Designing a minibinder against arabinose 5-phosphate isomerase KdsD

The binder covers a mostly helical surface of arabinose 5-phosphate isomerase KdsD, where alanines and larger hydrophobic side chains lie among glutamates and arginines. Every structure and binding effect described here is predicted by computation, and none is measured.

Target sequence: MLVQQILKSKGNDGVITIKPGTRVSEAAQILAERRIGGLVVSSDGETAEGILSERDIVRSLAVRGANCMQETVDEMMTRNPVCCTRQDSSDAVLTRMTDGRFRHMPVVEDGKLVGIVTIGDVVKARLQELAMEKSALEGMIMGH

Starting binder, 65 residues: SPIDERFARRMEELLNEPFELTPEGEEIMYDKLFELLMALLLNRVSEEVMQYYYSVVQELARRFQ

Here is the predicted structure of the unmutated complex.
Amino acid sequence: MLVQQILKSKGNDGVITIKPGTRVSEAAQILAERRIGGLVVSSDGETAEGILSERDIVRSLAVRGANCMQETVDEMMTRNPVCCTRQDSSDAVLTRMTDGRFRHMPVVEDGKLVGIVTIGDVVKARLQELAMEKSALEGMIMGH
Amino acid sequence: SPIDERFARRMEELLNEPFELTPEGEEIMYDKLFELLMALLLNRVSEEVMQYYYSVVQELARRFQ
Repeated sequence: MLVQQILKSKGNDGVITIKPGTRVSEAAQILAERRIGGLVVSSDGETAEGILSERDIVRSLAVRGANCMQETVDEMMTRNPVCCTRQDSSDAVLTRMTDGRFRHMPVVEDGKLVGIVTIGDVVKARLQELAMEKSALEGMIMGH
Repeated sequence: SPIDERFARRMEELLNEPFELTPEGEEIMYDKLFELLMALLLNRVSEEVMQYYYSVVQELARRFQ
């Protein structure tokens, strides 16, 4: 399954970005309201400058306490995130996420941000592929 | 409020949860703490409950040090 198909199945009408200088507390509210686990930090909405995830916020709370909520997203974000394209396979993306120990990849085409994929999205896509392969195999056996 | 009280109880339950002191137990702890953060923000709980949440995060993380 390609990243393109994952983006289509998410019903993604665009990518949600947040500007540098935005408070972490505001970003956390957006994550909760949009029910998403990560945001792309971008000054122009087209460049993936960083990723701020729910895990980054909670880990920062664990280390620095409540004062981290007053930081800006560009102070907390993971810089220079690993990106993928619509043509990348879900297996290649999953391998890169697991090897690199990250859970979010911006999707970039021709230098422009077009989406985001998560490890949850990729795992879901892989489980759907296995379910279809199992059903097809069972149909072959039962049809005999 | 009744919502604040429900979340305070959930935080007490987390403080009493016997997380394994392993990297795997730590990941489970963080997964639960993130899910709780989103729920607290979505329900717009009081500042008092949010401050309690911050203290719970630090206490649970301390146990893994």

From the binder's second helix, Glu27 and Asp31 form salt bridges with target Arg55, while Tyr30, Leu33 and Phe34 gather around target Val58, and Met38 and Leu41 meet target Ala32. The third helix lies against the target stretch from Leu61 to Met69. Each binder mutant is compared with the working design, meaning the best sequence so far.

The first mutant combines F34Y and L42F in the second helix. Phe34 rests on target Glu54 and Val58, while Leu42 only grazes target Ala32, Glu33 and Arg35. The pair is predicted to be strongly deleterious. No reliable bound arrangement emerges, so contacts cannot tell us whether the added hydroxyl or the added ring is responsible.

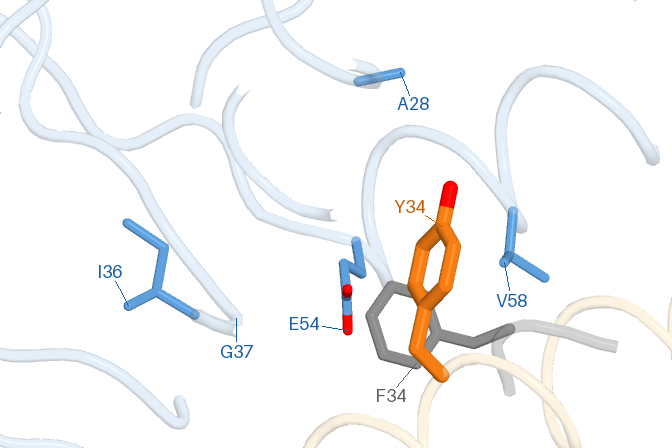
F34Y near target Glu54 and Val58, with the old side chain gray, the new one orange and target residues blue. Each close-up shows one of several predicted models, with close polar atoms joined by dashes; the discussion ignores those that don't recur across predictions.

Next come L37F and R62K. Leu37, in the second helix, brushes target Ile57 and Val58; Arg62, in the third, has no lasting target contact. This mutant is predicted to be beneficial and becomes the working design. Phe37 packs against target Ala28, Ile57 and Val58, while Lys62 stays uninvolved. The ring plausibly fills hydrophobic space better, although this comparison cannot separate the two mutations.

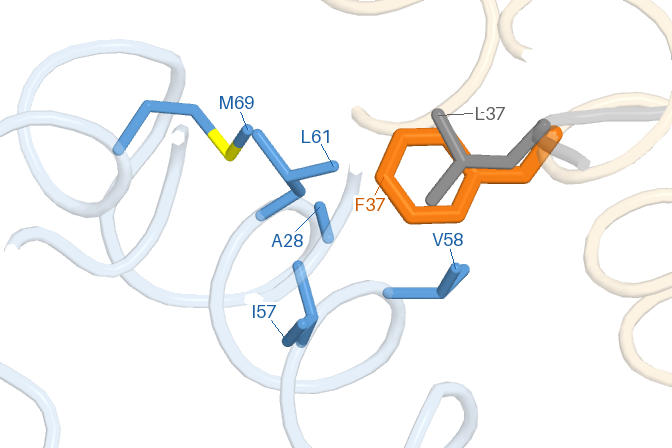
L37F among target Ala28, Ile57, Val58, Leu61 and Met69.

M38F and L42N alter neighboring turns of the second helix, where Met38 now touches target Leu31, Ala32 and Glu54, and Leu42 touches target Ala32. The predicted effect is strongly deleterious. Both replacements keep those partners, but binder Leu41 loses its backbone hydrogen bond to target Gln29. A rigid ring or a polar amide may fit this spot poorly.

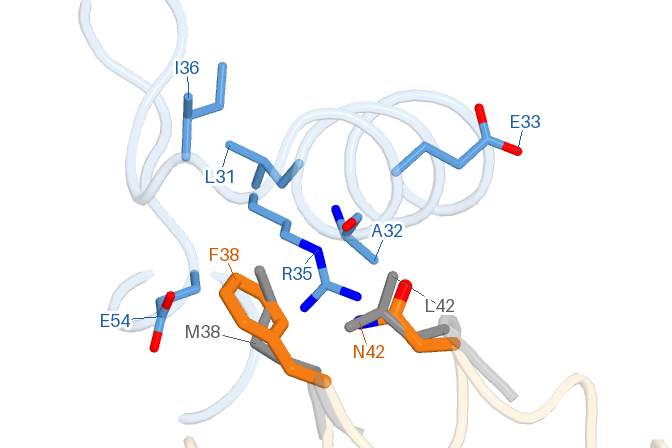
M38F and L42N beside target Leu31, Ala32 and Glu54.

Y30S removes a second-helix ring that lies across target Val58, Arg59 and Ala62. It is predicted to be highly deleterious. Ser30 hardly reaches the target, just skimming Arg55, and binder Phe37, Leu41 and Gln58 also lose contacts. A new salt bridge from binder Glu27 to target Arg103 does not compensate. The broad tyrosine probably helps seat the whole helix.

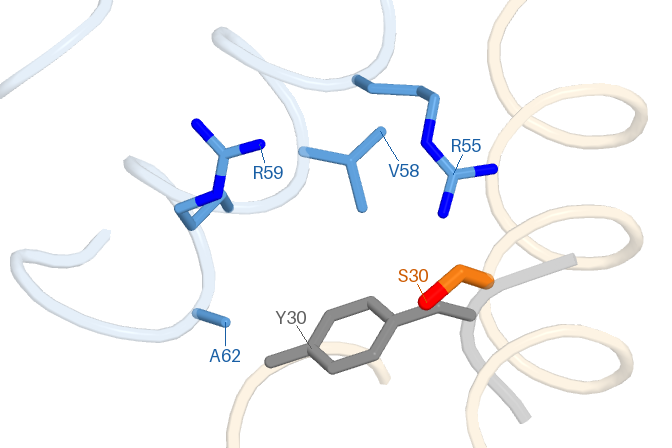
Y30S with target Arg55, Val58, Arg59 and Ala62.

Y30E with F37I replaces both that tyrosine and the ring touching target Ala28, Ile57 and Val58. Together they are predicted to be strongly deleterious. The binder cannot be placed with confidence. Losing aromatic surface and bringing a charge toward hydrophobic residues are possible causes, but neither is isolated.

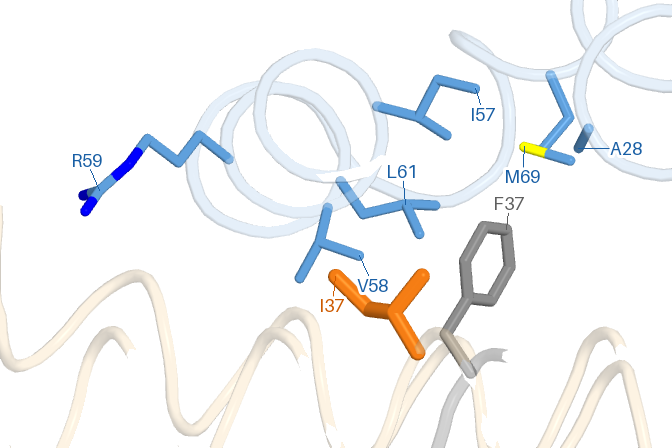
F37I, laid onto the earlier design's pose, near target Ala28, Ile57 and Val58.

In the third helix, A61L enlarges an alanine that sits against target Ala62. The mutation is predicted to be severely deleterious. Despite its size, the new leucine makes only glancing contact with Ala62, and binder Tyr30 loses that partner while gaining target Arg55. Where helices approach closely, extra bulk can shift their alignment, which is the likely problem here.

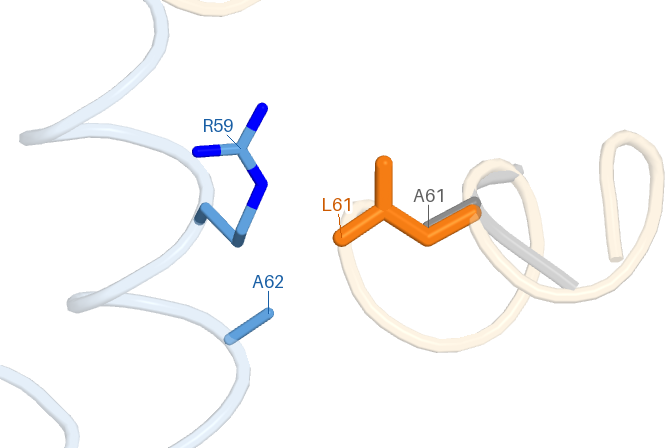
A61L near target Arg59 and Ala62, with the old binder laid onto the new pose.

Y30I puts a branched hydrophobic residue in place of the tyrosine spanning target Val58, Arg59 and Ala62. The prediction is strongly deleterious. Ile30 contacts only target Arg55, and binder Phe37 again leaves target Val58. As serine behaves similarly, hydrophobicity alone seems insufficient: the position appears to need tyrosine's reach and shape.

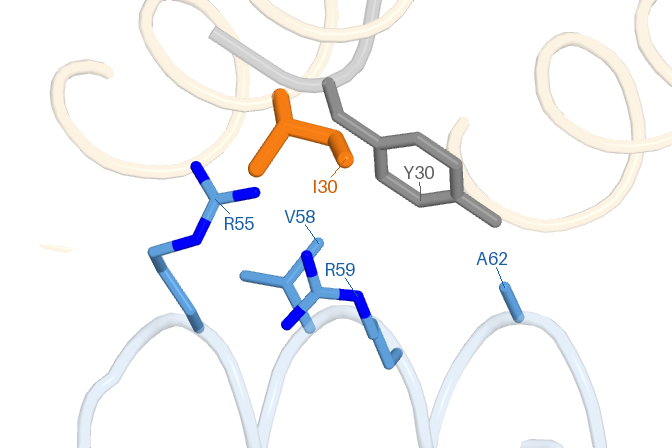
Y30I beside target Arg55, Val58, Arg59 and Ala62.

The next mutant carries L33E and L41I, both in the second helix. Leu33 now just grazes target Val58; Leu41 rests on target Ala28 and Ala32 and makes the backbone hydrogen bond to Gln29. The combination is predicted to be highly deleterious. Glu33 lies against target Val58, and Ile41 touches target Ala28, Gln29 and Ala32 without the hydrogen bond. Either a carboxylate beside valine or branching near the helix backbone could be costly.

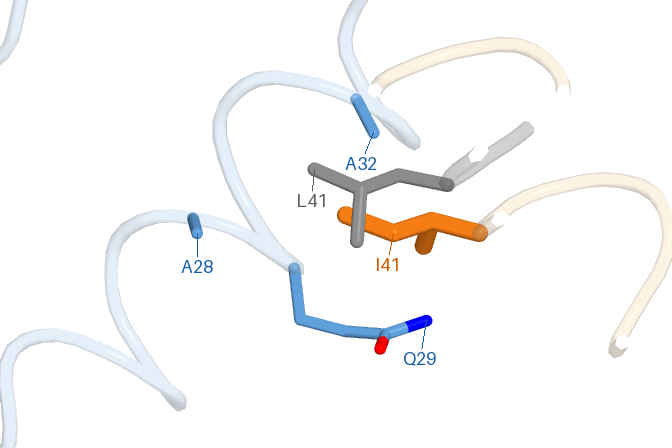
L41I with target Ala28, Gln29 and Ala32.

Y30F takes the hydroxyl off the ring covering target Val58, Arg59 and Ala62, while Y53I replaces a third-helix tyrosine that brushes target Val58 and Leu61. This pair is predicted to be strongly deleterious. No dependable model of the complex results. With both residues changed, we cannot conclude that the Tyr30 hydroxyl is essential.

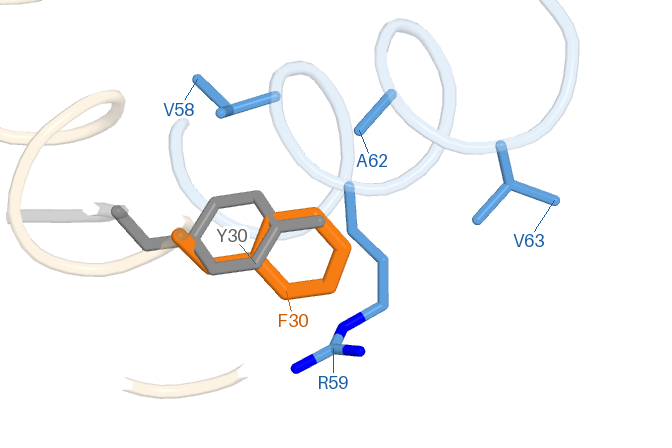
Y30F near target Val58, Arg59, Ala62 and Val63.

M38V shortens the methionine that reaches target Leu31, Ala32 and Glu54. A strongly deleterious effect is predicted. Val38 loses Leu31 and keeps only faint contact with the other two. Since other contacts are unchanged, the likely cause is local: valine is too short to span the gap.

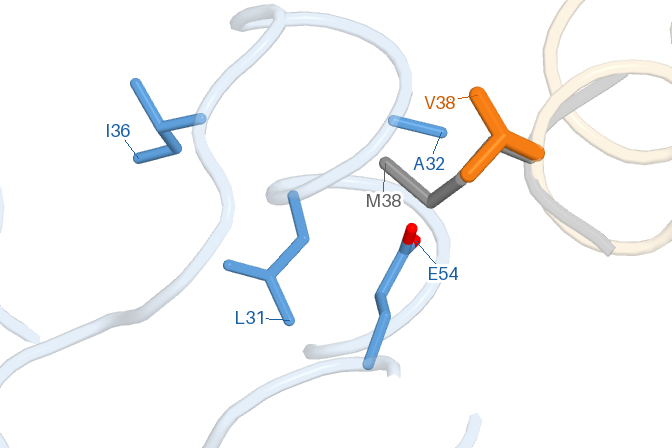
M38V with target Leu31, Ala32, Ile36 and Glu54.

M38I replaces the same methionine, against the same target residues, with a side chain of similar volume. It too is predicted to be strongly deleterious. Ile38 retains only target Glu54. Read alongside valine and the earlier phenylalanine pair, this suggests that the site suits a long, flexible, unbranched chain.

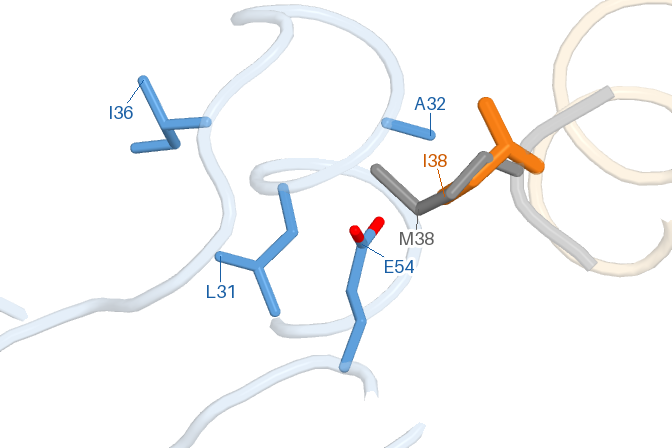
M38I with target Leu31, Ala32, Ile36 and Glu54.

F34D exchanges a ring, now lying on target Arg55 and Val58, for a small acid. The mutation is predicted to be beneficial and joins L37F and R62K in the working design. Asp34 contacts target Glu54 and Arg55 and forms a salt bridge with the arginine, which binder Tyr30 now also touches. That attraction apparently outweighs repulsion from the nearby Glu54. A hydrophobic residue facing a charged partner is worth testing with the complementary charge.

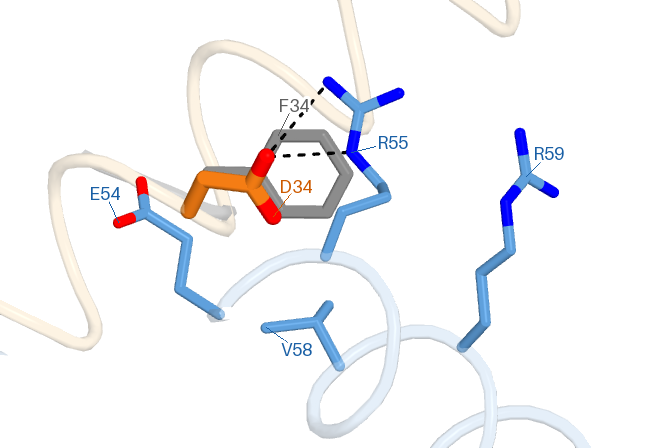
F34D beside target Glu54, Arg55, Val58 and Arg59.

Q51L changes a third-helix glutamine that just reaches target Ala66. It is predicted to be neutral and is not kept. Leu51 makes no persistent target contact, so its added hydrophobic surface presumably has nothing to bury itself against.

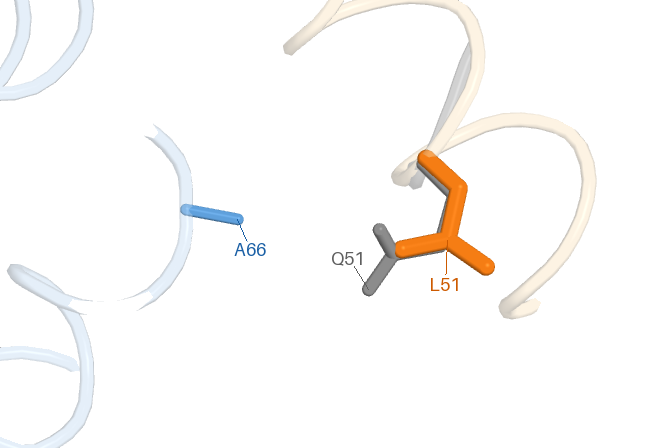
Q51L near target Ala66.

In the loop after the second helix, R44H replaces an arginine that forms a salt bridge with target Glu33. The predicted effect is neutral, and Arg44 stays. His44 only skims target Gln29 and Glu33. The lost bridge seems to contribute little, as is common at interface edges where water competes for charges.

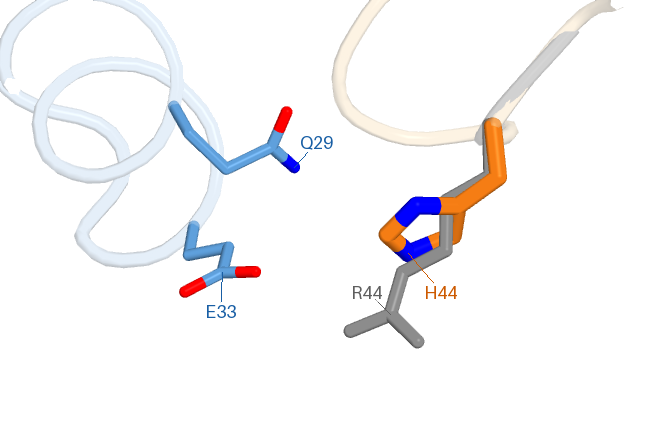
R44H with target Gln29 and Glu33.

L41M alters the leucine resting on target Ala28 and Ala32. This mutant is also predicted to be neutral, so leucine remains. Met41 contacts target Ala28 and Gln29 and preserves the backbone hydrogen bond. Unlike isoleucine, leucine and methionine are unbranched next to the backbone, which may let one stand in for the other.

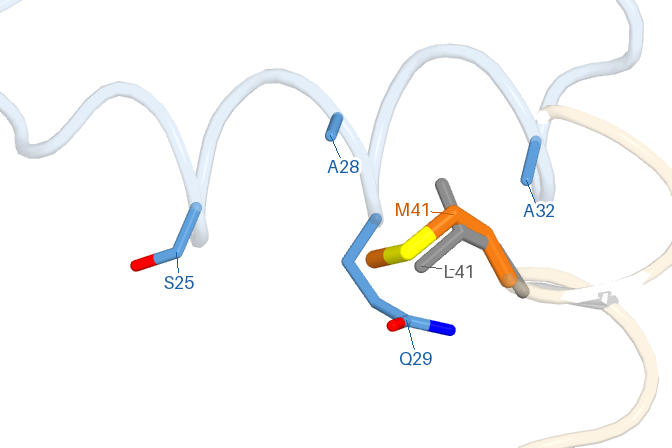
L41M near target Ser25, Ala28, Gln29 and Ala32.

L33F enlarges a leucine that currently sits against target Val58. The prediction is neutral, leaving the working design unchanged. Phe33 makes only light contact with the valine, suggesting that the extra bulk goes unused. Binder Leu41 loses its hydrogen bond here too, so that loss alone is unlikely to explain the earlier large penalties.

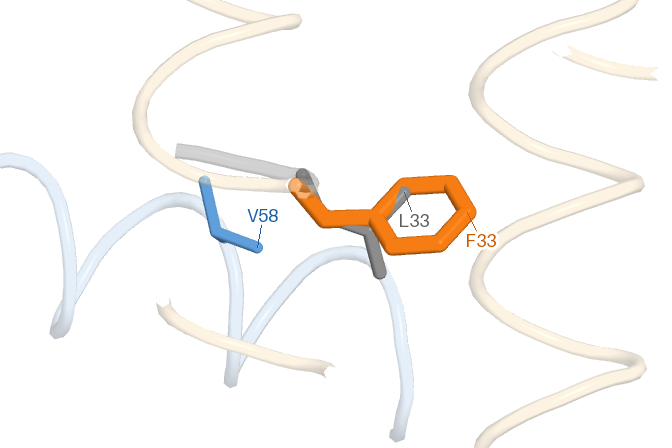
L33F beside target Val58.

D34E and F37Y come together. Asp34 pairs with target Arg55, and Phe37 now touches target Ala28, Ile57, Val58 and Met69. The mutant is predicted to be deleterious. Glu34 keeps the salt bridge, but Tyr37 trades target Val58 and Met69 for Glu54, and binder Met38 loses target Leu31 and Glu54. The longer acid, the hydroxyl or both may disturb neighboring packing.

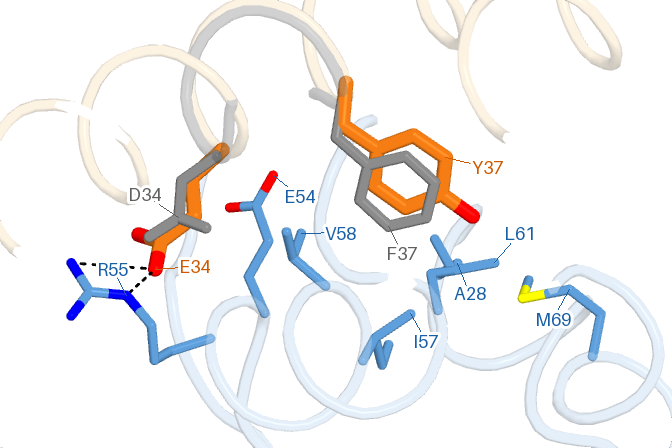
D34E and F37Y among target Ala28, Glu54, Arg55, Ile57 and Val58.

Y30R and Y54F change a tyrosine on each contacting helix. Tyr30 covers target Arg55, Val58, Arg59 and Ala62, while Tyr54 covers target Leu61, Ala66 and Met69. The pair is predicted to be severely deleterious. Arg30 keeps only target Ala62, and Phe54 moves to target Ala28, Leu31, Ala32 and Glu54, implying that the binder sits differently. Repulsion between Arg30 and the target's arginines may contribute, though neither mutation is tested alone.

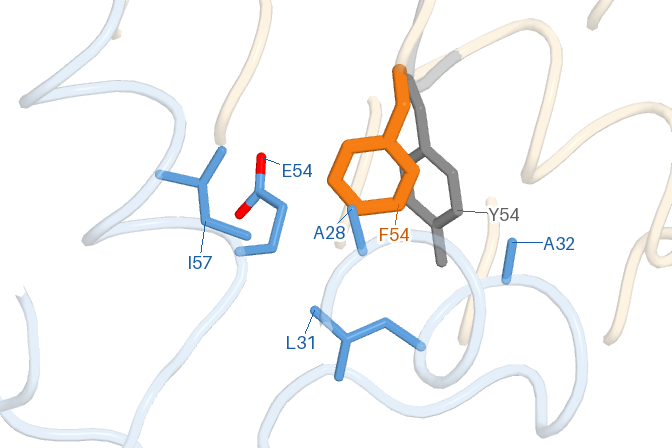
Y54F near target Ala28, Leu31, Ala32 and Glu54, with the old binder laid onto the new pose.

F37L restores the original leucine in place of the ring contacting target Ala28, Ile57, Val58 and Met69. The reversal is predicted to be neutral, and Phe37 is retained. Leu37 touches only target Val58, so the contacts do not explain the tolerance. With Asp34 present the ring appears dispensable, a caution against crediting it alone for the earlier gain.

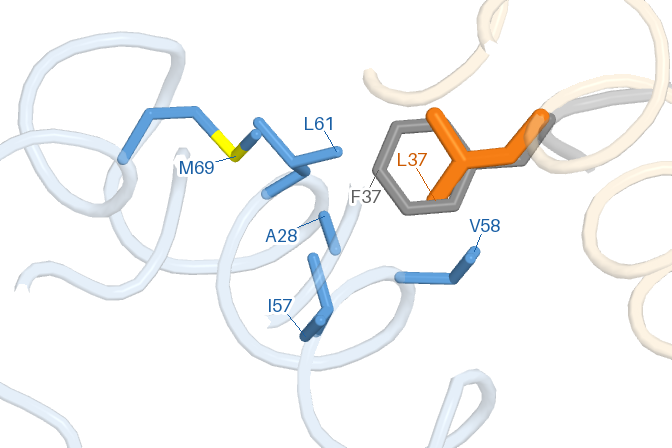
F37L among target Ala28, Ile57, Val58, Leu61 and Met69.

The best design overall carries F34D, L37F and R62K. Together these are predicted to be strongly beneficial relative to the start, and the interface is modelled with confidence.

Final binder: SPIDERFARRMEELLNEPFELTPEGEEIMYDKLDELFMALLLNRVSEEVMQYYYSVVQELAKRFQ

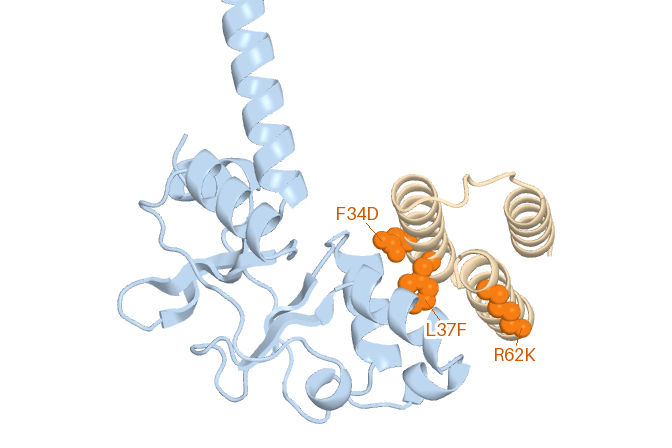
The whole final complex, with the target pale blue, the binder pale orange and the side chains changed by F34D, L37F and R62K as orange spheres.

For this target, the predictions favor a binder with tyrosine at position 30, lying over target Val58, Arg59 and Ala62, and a long, flexible methionine at 38, reaching target Leu31 and Ala32. They favor aspartate at 34, joining binder Glu27 and Asp31 around target Arg55, and a small residue at 61 opposite target Ala62. Binder position 37 accepts phenylalanine or leucine, and 41 accepts leucine or methionine. Binder Tyr54 and Val57 cover target Leu61, though their individual requirements remain untested, while positions 33, 44 and 51 tolerate the single mutations tried.

The predictions argue against short or branched replacements at binder positions 30 and 38, and against bulk at 61. Less certainly, because the evidence comes from paired mutations, they also disfavor charge at 30 or 33 and tyrosine at 34 or 37.